# Side-chain replacements in a minibinder against NusB

The target is the transcription antitermination protein NusB from Chlamydia pneumoniae.

Target sequence: MATLSPEKFSGSPISISKEFPQQKMREIILQMLYALDMAPSAEDSLVPLLMSQTAVSQKHVLVALNQTKSILEKSQELDLIIGNALKNKSFDSLDLVEKNVLRLTLFEHFYSPPINKAILIAEAIRLVKKFSYSEACPFIQAILNDIFTDSSLNENSLSI

Starting binder sequence: MSEELSPEERERRLRRGEKLERGYKALEKFVADLKKQGYSEEEIDRLVLTGKIFVEAMAEPDE

Here is the predicted structure of the unmutated complex.
Amino acid sequence: MATLSPEKFSGSPISISKEFPQQKMREIILQMLYALDMAPSAEDSLVPLLMSQTAVSQKHVLVALNQTKSILEKSQELDLIIGNALKNKSFDSLDLVEKNVLRLTLFEHFYSPPINKAILIAEAIRLVKKFSYSEACPFIQAILNDIFTDSSLNENSLSI
Amino acid sequence: MSEELSPEERERRLRRGEKLERGYKALEKFVADLKKQGYSEEEIDRLVLTGKIFVEAMAEPDE
């Protein structure tokens, strides 16, 4: 917890620092990824959509949009990693929501400050259960386990 | 046979209904914006299909 944001209202009460929940942030990003996949010019419409749907502030929706755009900038590298981990299934046959869950998870793994791999897998499973089909969870977990244990990927940061 | 919903279940259903209402209203406005941008009816229909899935999923209570 890097910052404390006390609520200064009456009598200087003791306040617990509150940060925007990362789980909600991931859900907003996931919806943005799907929307921009289908409507690339819709960026300006996404902020009002997500603010109205989620009741989240414009500041946090803009953070989600910036991170979404960063994920899309790396999508070729991320899609290559996903495709190489697939054994009997082509990348193009993946469900769009599942594909974007994998992109988000791998982006956090390779390009964000370190997050425990077990937490990343648990979050990917939660998102698949919420937004796709729970029958895909063992498949998603297997792919992520394979990628996270491949030392060549984890030592070799994605530089492109 | 009528088993009454617990107070917690009634509150969850009310919150779900509010989230659904908000989500679908926002999706309608988004569709209107896309029409102004010139997206075709086919593009909008596919986006709406997936958008409804997100509205429904975001209305579900967190576990």
């Amino acid at each position: 917890m890097a910052t404390l944001s006390p609520e200064k209202f009456s009598g200087s009460p003791i306040s617990i620092s509150k940060e925007f929940p990362q789980q909600k942030m991931r859900e907003i990003i996931l919806q943005m990824l799907y929307a921009l996949d289908m409507a690339p010019s819709a960026e300006d419409s996404l902020v009002p959509l997500l603010m109205s749907q989620t009741a989240v502030s414009q500041k946090h929706v803009l953070v989600a949009l910036n991170q979404t755009k960063s994920i899309l900038e790396k999508s070729q590298e991320l899609d290559l990693i996903i495709g190489n981990a697939l054994k009997n299934k082509s990348f193009d046959s993946l469900d769009l929501v599942e594909k974007n869950v994998l992109r988000l998870t791998l982006f956090e793994h390779f390009y964000s400050p370190p997050i425990n791999k077990a937490i990343l897998i648990a979050e990917a499973i939660r998102l698949v259960k919420k937004f796709s089909y729970s029958e895909a969870c063992p498949f998603i977990q297997a792919i992520l386990n394979d990628i996270f244990t491949d030392s060549s990927l984890n030592e070799n940061s994605l530089s492109i | 046979m009528s088993e009454e919903l617990s107070p917690e279940e009634r509150e969850r259903r009310l919150r779900r209904g509010e989230k659904l209402e908000r989500g679908y209203k926002a999706l309608e406005k988004f569709v209107a914006d896309l029409k102004k941008q010139g997206y075709s009816e086919e593009e909008i229909d596919r986006l709406v299909l997936t958008g409804k899935i997100f509205v429904e999923a975001m209305a579900e209570p967190d576990e």

All structures and binding effects here are computed predictions, not measurements.

## Trial 1: Phe30Lys

Swap in Phe30Lys and predicted binding ends up much weaker than for the starting design, which remains the incumbent. Phe30, in the binder's first helix, rests against target Ala42, Ser45, Leu46 and Leu49. With lysine, no reliable binding pose emerges, probably because a charged chain suits this largely nonpolar patch poorly.

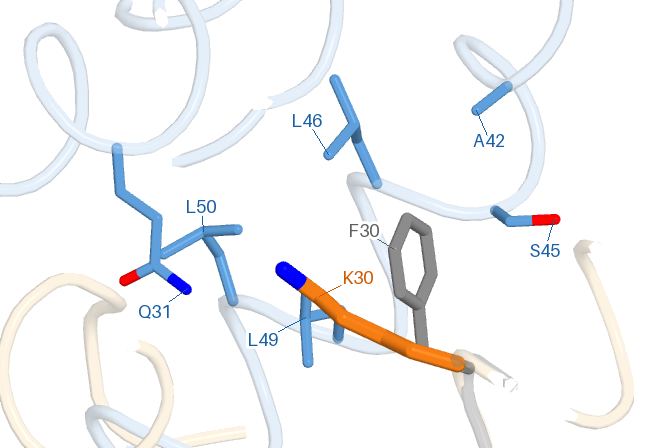
Phe30Lys overlaid on the incumbent's pose near target Ala42, Ser45, Leu46 and Leu49, with the old side chain gray, the new one orange and target residues blue. Here and below, any dashes link polar atoms that lie close in one sampled model; only those that persist from model to model count as bonds in the text.

## Trial 2: Leu47Trp

Flag on Leu47Trp: predicted affinity loss. In the binder's second helix, Leu47 lies against target Tyr34 and Met38, and its backbone hydrogen-bonds to that tyrosine. The variant cannot be placed with confidence. Tryptophan is also hydrophobic, so its bulk is the likelier problem.

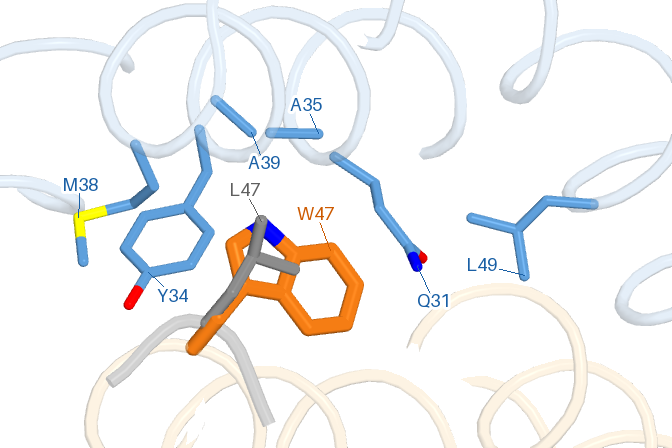
Leu47Trp beside target Tyr34, Ala35 and Met38.

## Trial 3: Phe54Ile

In the modelled complex, Phe54Ile is a strongly affinity-reducing change. Phe54, on the binder's second helix, sits among target Leu30, Gln31, Tyr34 and Phe131. Isoleucine leaves the pose unresolved, suggesting that a branched aliphatic group cannot stand in for a flat ring beside these aromatic neighbours.

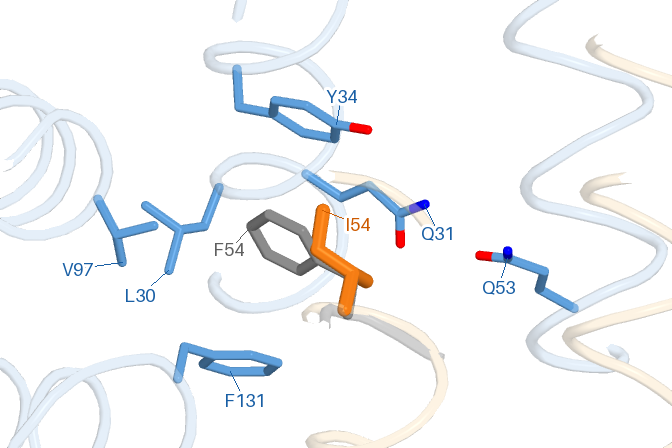
Phe54Ile overlaid on the incumbent's pose, with target Leu30, Gln31, Tyr34 and Phe131.

## Trial 4: Phe30Ala + Arg46Glu

Swap in Phe30Ala + Arg46Glu and the design is predicted to bind far more weakly, with no dependable pose. Alanine removes the ring that covers target Leu46 and Leu49, while glutamate reverses the charge of a second-helix residue lying on target Met38. Either could contribute.

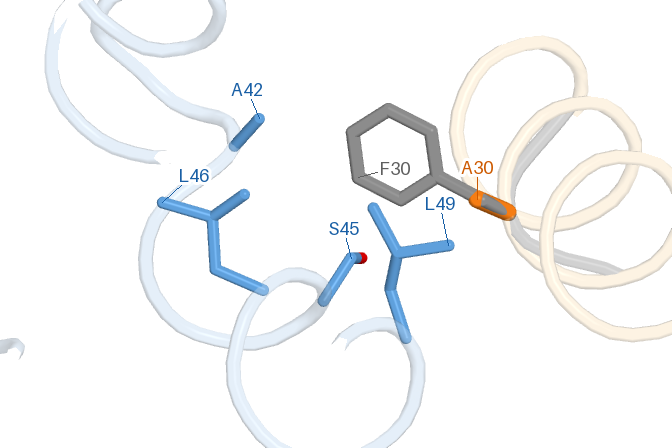
Phe30Ala superimposed on the incumbent's pose, facing target Ala42, Ser45, Leu46 and Leu49.

## Trial 5: Asp33Glu + Glu60Asp

Flag on Asp33Glu + Glu60Asp: computed affinity loss. Binder Asp33, in the first helix, only grazes target Ser45, and binder Glu60, in the tail, has no lasting target contact. Both replacements preserve charge, yet the placement becomes uncertain. The contacts do not explain this.

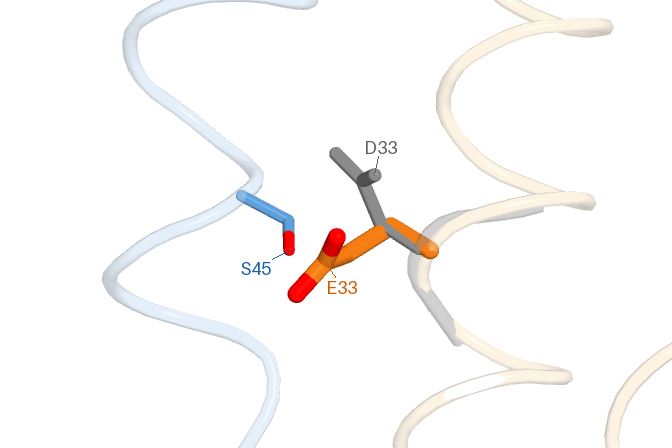
Asp33Glu overlaid on the incumbent's pose near target Ser45.

## Trial 6: Glu60Arg

For the bound design, Glu60Arg is predicted to be about affinity-neutral, and it is not kept. Arginine brushes target Lys130, where glutamate had no steady partner. Tolerance of a charge reversal suggests that this tail position contributes little directly.

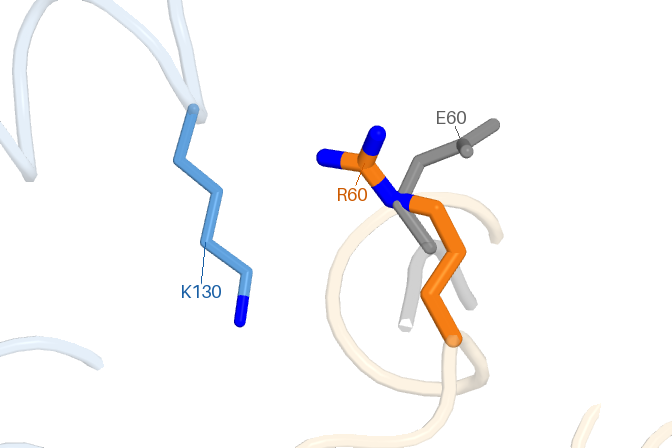
Glu60Arg near target Lys130.

## Trial 7: Met58Glu + Asp62Glu

Swap in Met58Glu + Asp62Glu and modelled binding falls sharply, leaving no trustworthy pose. Met58, late in the binder's second helix, contacts target Glu27, Thr54 and Phe131, while binder Asp62 forms a salt bridge with target Lys130. Glutamate at 58 may lose nonpolar packing and repel target Glu27, though the longer acid at 62 could also matter.

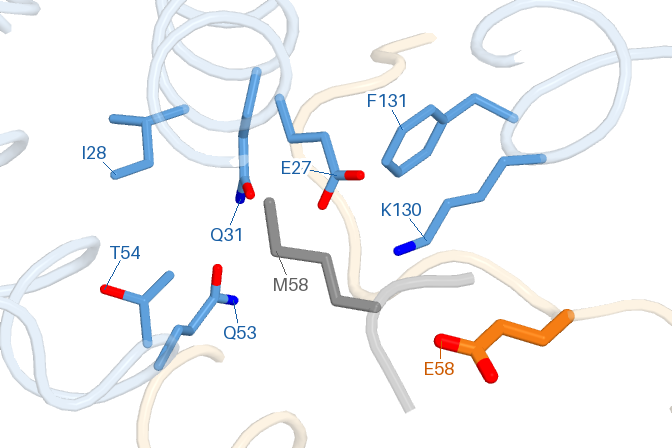
Met58Glu laid over the incumbent's pose, with target Glu27, Thr54 and Phe131.

## Trial 8: Leu34Glu + Arg46Ser + Thr50Asp

Flag on Leu34Glu + Arg46Ser + Thr50Asp: large predicted affinity loss. In the incumbent, first-helix Leu34 meets target Ala42, and second-helix Arg46 and Thr50 meet target Met38 and Tyr34, respectively. The variant has no settled placement. Added acids and a shortened side chain plausibly suit these uncharged partners poorly, but their effects cannot be separated.

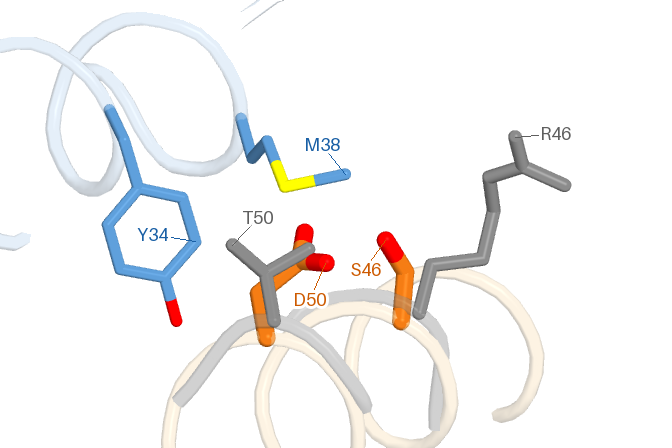
Thr50Asp and Arg46Ser overlaid on the incumbent's pose beside target Tyr34 and Met38.

## Trial 9: Phe30Gln + Ala57Val

In the computed complex, Phe30Gln + Ala57Val greatly reduces affinity and leaves the pose in doubt. A polar amide replaces the ring facing target Leu46 and Leu49, and valine enlarges a second-helix residue nestled against target Lys130 and Phe131. The loss fits the other replacements of binder Phe30, although crowding by valine may add to it.

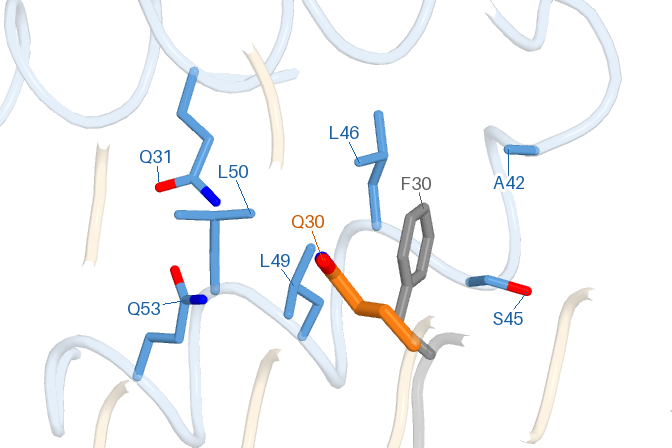
Phe30Gln superimposed on the incumbent's pose near target Ser45, Leu46 and Leu49.

## Trial 10: Ala26Glu

Swap in Ala26Glu and the expected result is a weaker binder. Ala26, in the binder's first helix, sits against target Ser52, and glutamate yields no convincing pose. A spot that fits a methyl group may lack room for a long, charged chain.

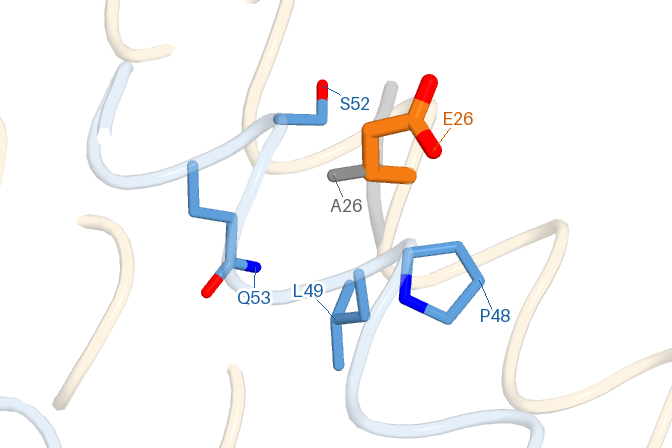
Ala26Glu near target Leu49, Ser52 and Gln53.

## Trial 11: Phe54Gln

Flag on Phe54Gln: modelled affinity loss. Without the ring against target Leu30, Gln31, Tyr34 and Phe131, the binder again lacks a reliable placement. Polar glutamate costs less than isoleucine does, so shape appears to matter here beyond hydrophobicity alone.

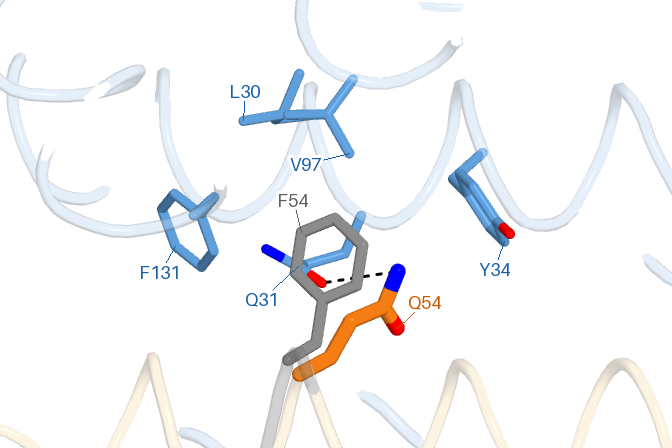
Phe54Gln among target Leu30, Gln31, Tyr34 and Phe131.

## Trial 12: Leu27Ala + Asp33Glu + Ile53Lys

For the binder on its target, Leu27Ala + Asp33Glu + Ile53Lys is predicted to reduce affinity. These helical positions make only glancing contacts: binder Leu27 with target Leu49 and Gln53, Asp33 with target Ser45, and Ile53 with target Phe131. The variant's pose is uncertain, and such light contacts single out no cause.

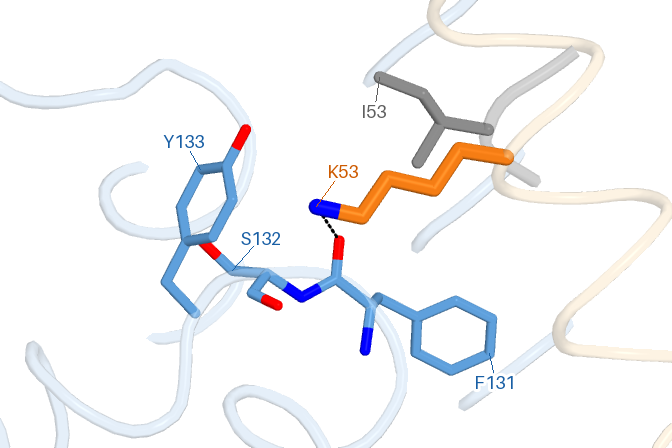
Ile53Lys near target Phe131, Ser132 and Tyr133.

## Trial 13: Glu8Lys + Tyr39Phe + Asp45Ala

Swap in Glu8Lys + Tyr39Phe + Asp45Ala and predicted binding ends up much stronger, making this the new incumbent. In the loop between the binder's helices, Tyr39 rested on target Ala39 and hydrogen-bonded to the backbone of target Ser41. Phenylalanine, lacking the hydroxyl, settles against target Ala42 instead. Elsewhere, binder Phe30 loses its contact with that alanine, and binder Arg22 loses its hydrogen bond to the backbone of target Ser52.

The binder's helical positions 8 and 45 have no steady target contact before or after. The gain might reflect better loop packing, a less negative overall charge or alanine's preference for helices; no replacement is isolated.

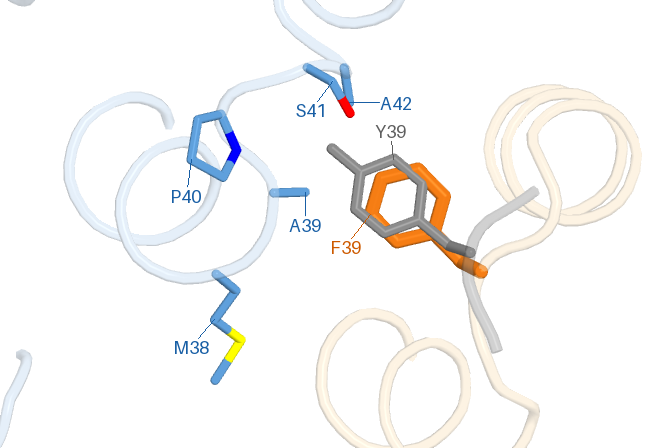
Tyr39Phe beside target Ala39, Ser41 and Ala42.

## Trial 14: Arg46Lys

Flag on Arg46Lys: predicted affinity gain, and the replacement joins the incumbent. Both side chains are positive and lie against target Met38. Lysine's slimmer end may fit more easily there, but the unchanged contact offers no clear explanation.

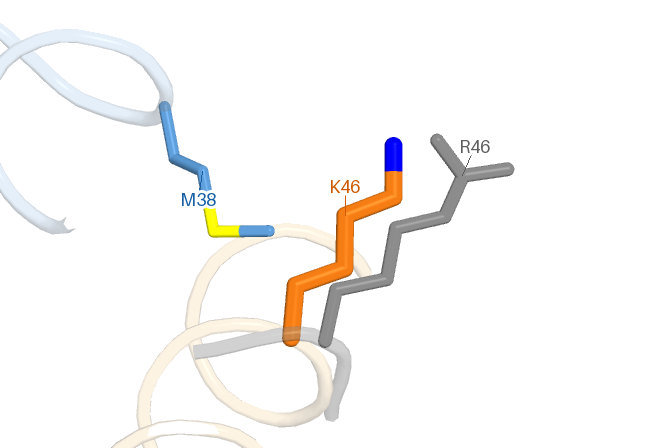
Arg46Lys beside target Met38.

## Trial 15: Leu27Ile + Phe39Tyr + Ala57Trp

In the modelled complex, Leu27Ile + Phe39Tyr + Ala57Trp is strongly affinity-reducing, with no credible pose. In the incumbent, Leu27 skims target Leu49, Phe39 lies on target Ser41 and Ala42, and Ala57 meets target Phe131. The restored hydroxyl, the bulky tryptophan or isoleucine's branching near the helix backbone could each disturb the fit.

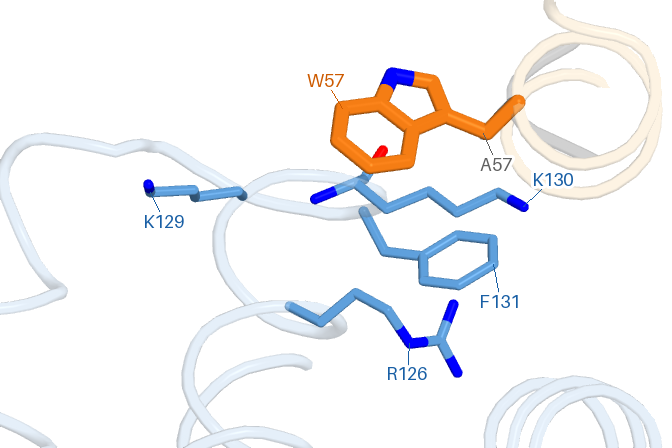
Ala57Trp overlaid on the incumbent's pose near target Lys129, Lys130 and Phe131.

## Trial 16: Thr50Gly + Val55Ile

Swap in Thr50Gly + Val55Ile and the design is computed to bind more strongly, so both second-helix replacements carry forward. Threonine pressed against target Tyr34, which glycine hardly reaches, and isoleucine keeps valine's contact with target Gln53. Glycine may make room for the tyrosine, or isoleucine's extra carbon may improve packing. Since glycine usually destabilizes helices, it need not be the helpful partner.

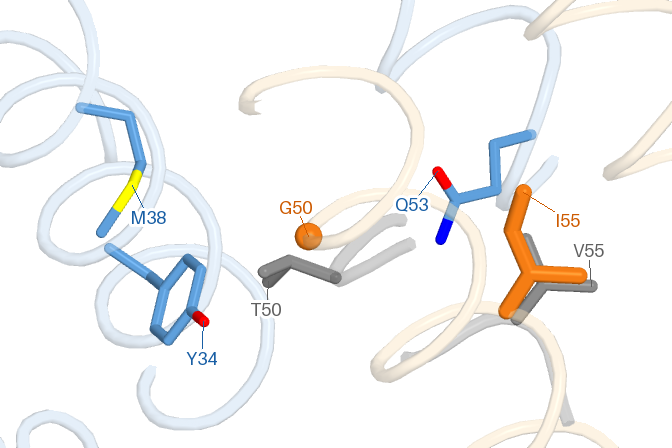
Thr50Gly and Val55Ile with target Tyr34, Met38 and Gln53.

## Trial 17: Gln37His + Leu47Val

Flag on Gln37His + Leu47Val: large computed affinity loss. In the incumbent, first-helix Gln37 hydrogen-bonds to target Ser45, and Leu47 now rests on target Ala35, Met38 and Ala39. Neither new residue holds a steady contact, and the binder adopts a different pose. Histidine may miss the hydrogen-bond geometry, and valine may be too short to reach.

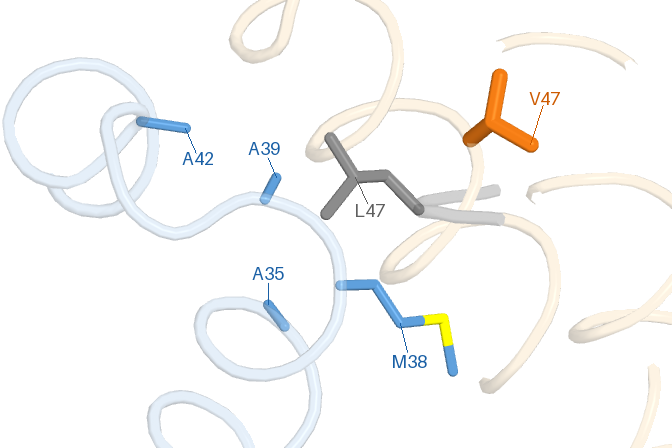
Leu47Val with target Ala35, Met38 and Ala39.

## Trial 18: Leu27Phe + Ala57Trp + Met58Trp

For the bound design, Leu27Phe + Ala57Trp + Met58Trp is predicted to lower affinity greatly. Phenylalanine turns a light touch on target Leu49 into packing, and binder Trp57 retains alanine's contacts with target Lys130 and Phe131. Binder Trp58 keeps target Glu27 and gains Lys24, Ile28 and Thr54, but loses target Phe131. Binder Ile55 also parts from target Gln53. The large rings may disrupt a close fit even as they reach new neighbours.

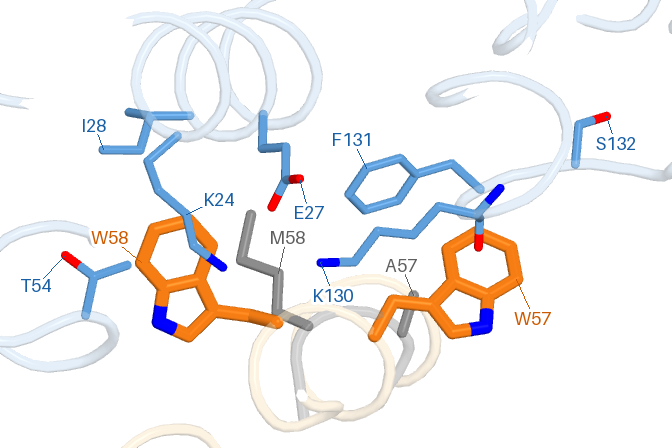
Met58Trp and Ala57Trp among target Lys24, Glu27, Ile28, Thr54, Lys130 and Phe131.

## Trial 19: Ala26Glu + Glu43Gln + Phe54Leu

Swap in Ala26Glu + Glu43Gln + Phe54Leu and expected binding ends up far weaker, with no secure placement. In the incumbent, Ala26 fits against target Ser52 and Gln53, second-helix Glu43 grazes target Ala39 and Ser41, and Phe54 still meets target Leu30, Gln31, Tyr34 and Phe131. Ala26Glu is already unfavorable alone in the starting design, and losing the ring probably compounds it.

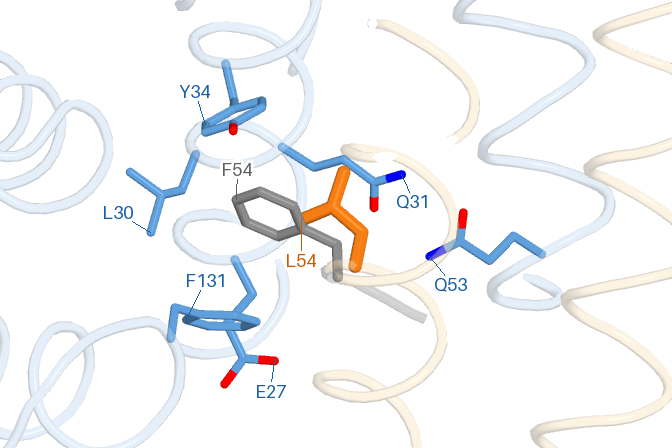
Phe54Leu overlaid on the incumbent's pose among target Leu30, Gln31, Tyr34 and Phe131.

## The resulting design

The best design comes from trial 16 and carries Glu8Lys + Tyr39Phe + Asp45Ala + Arg46Lys + Thr50Gly + Val55Ile. Its interface is modelled with confidence, and it is predicted to bind far better than the start.

Final binder sequence: MSEELSPKERERRLRRGEKLERGYKALEKFVADLKKQGFSEEEIAKLVLGGKIFIEAMAEPDE

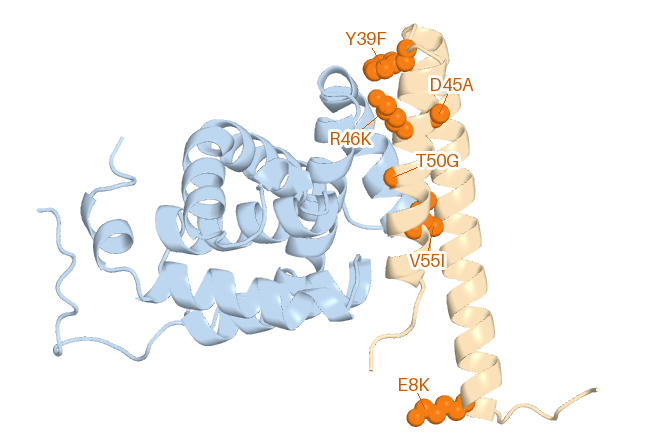
The whole final complex, with the target pale blue, the binder pale orange and side chains that differ from the start as orange spheres.

## What NusB wants from a binder

The predictions favor two phenylalanine anchors: binder Phe30 against target Leu46 and Leu49, and binder Phe54 among target Leu30, Gln31, Tyr34 and Phe131. Around them, the favored binder has medium-sized nonpolar chains, with Leu47 on target Met38 and Met58 on target Phe131, and small alanines at 26 and 57. It also retains a hydrogen bond from Gln37 to target Ser45 and a salt bridge from Asp62 to target Lys130. Binder positions 37, 57, 58 and 62 are never varied alone, so their requirements are less certain.

Lysine is favored over arginine at binder position 46. Binder Phe39, Gly50 and Ile55, like the noncontacting Lys8 and Ala45, have support only in combination.

The predictions disfavor replacing either anchor ring, putting tryptophan at binder position 47 or glutamate at 26, and combinations that add acids or several large rings to the contact face. Matching shape appears to count for more than adding bulk.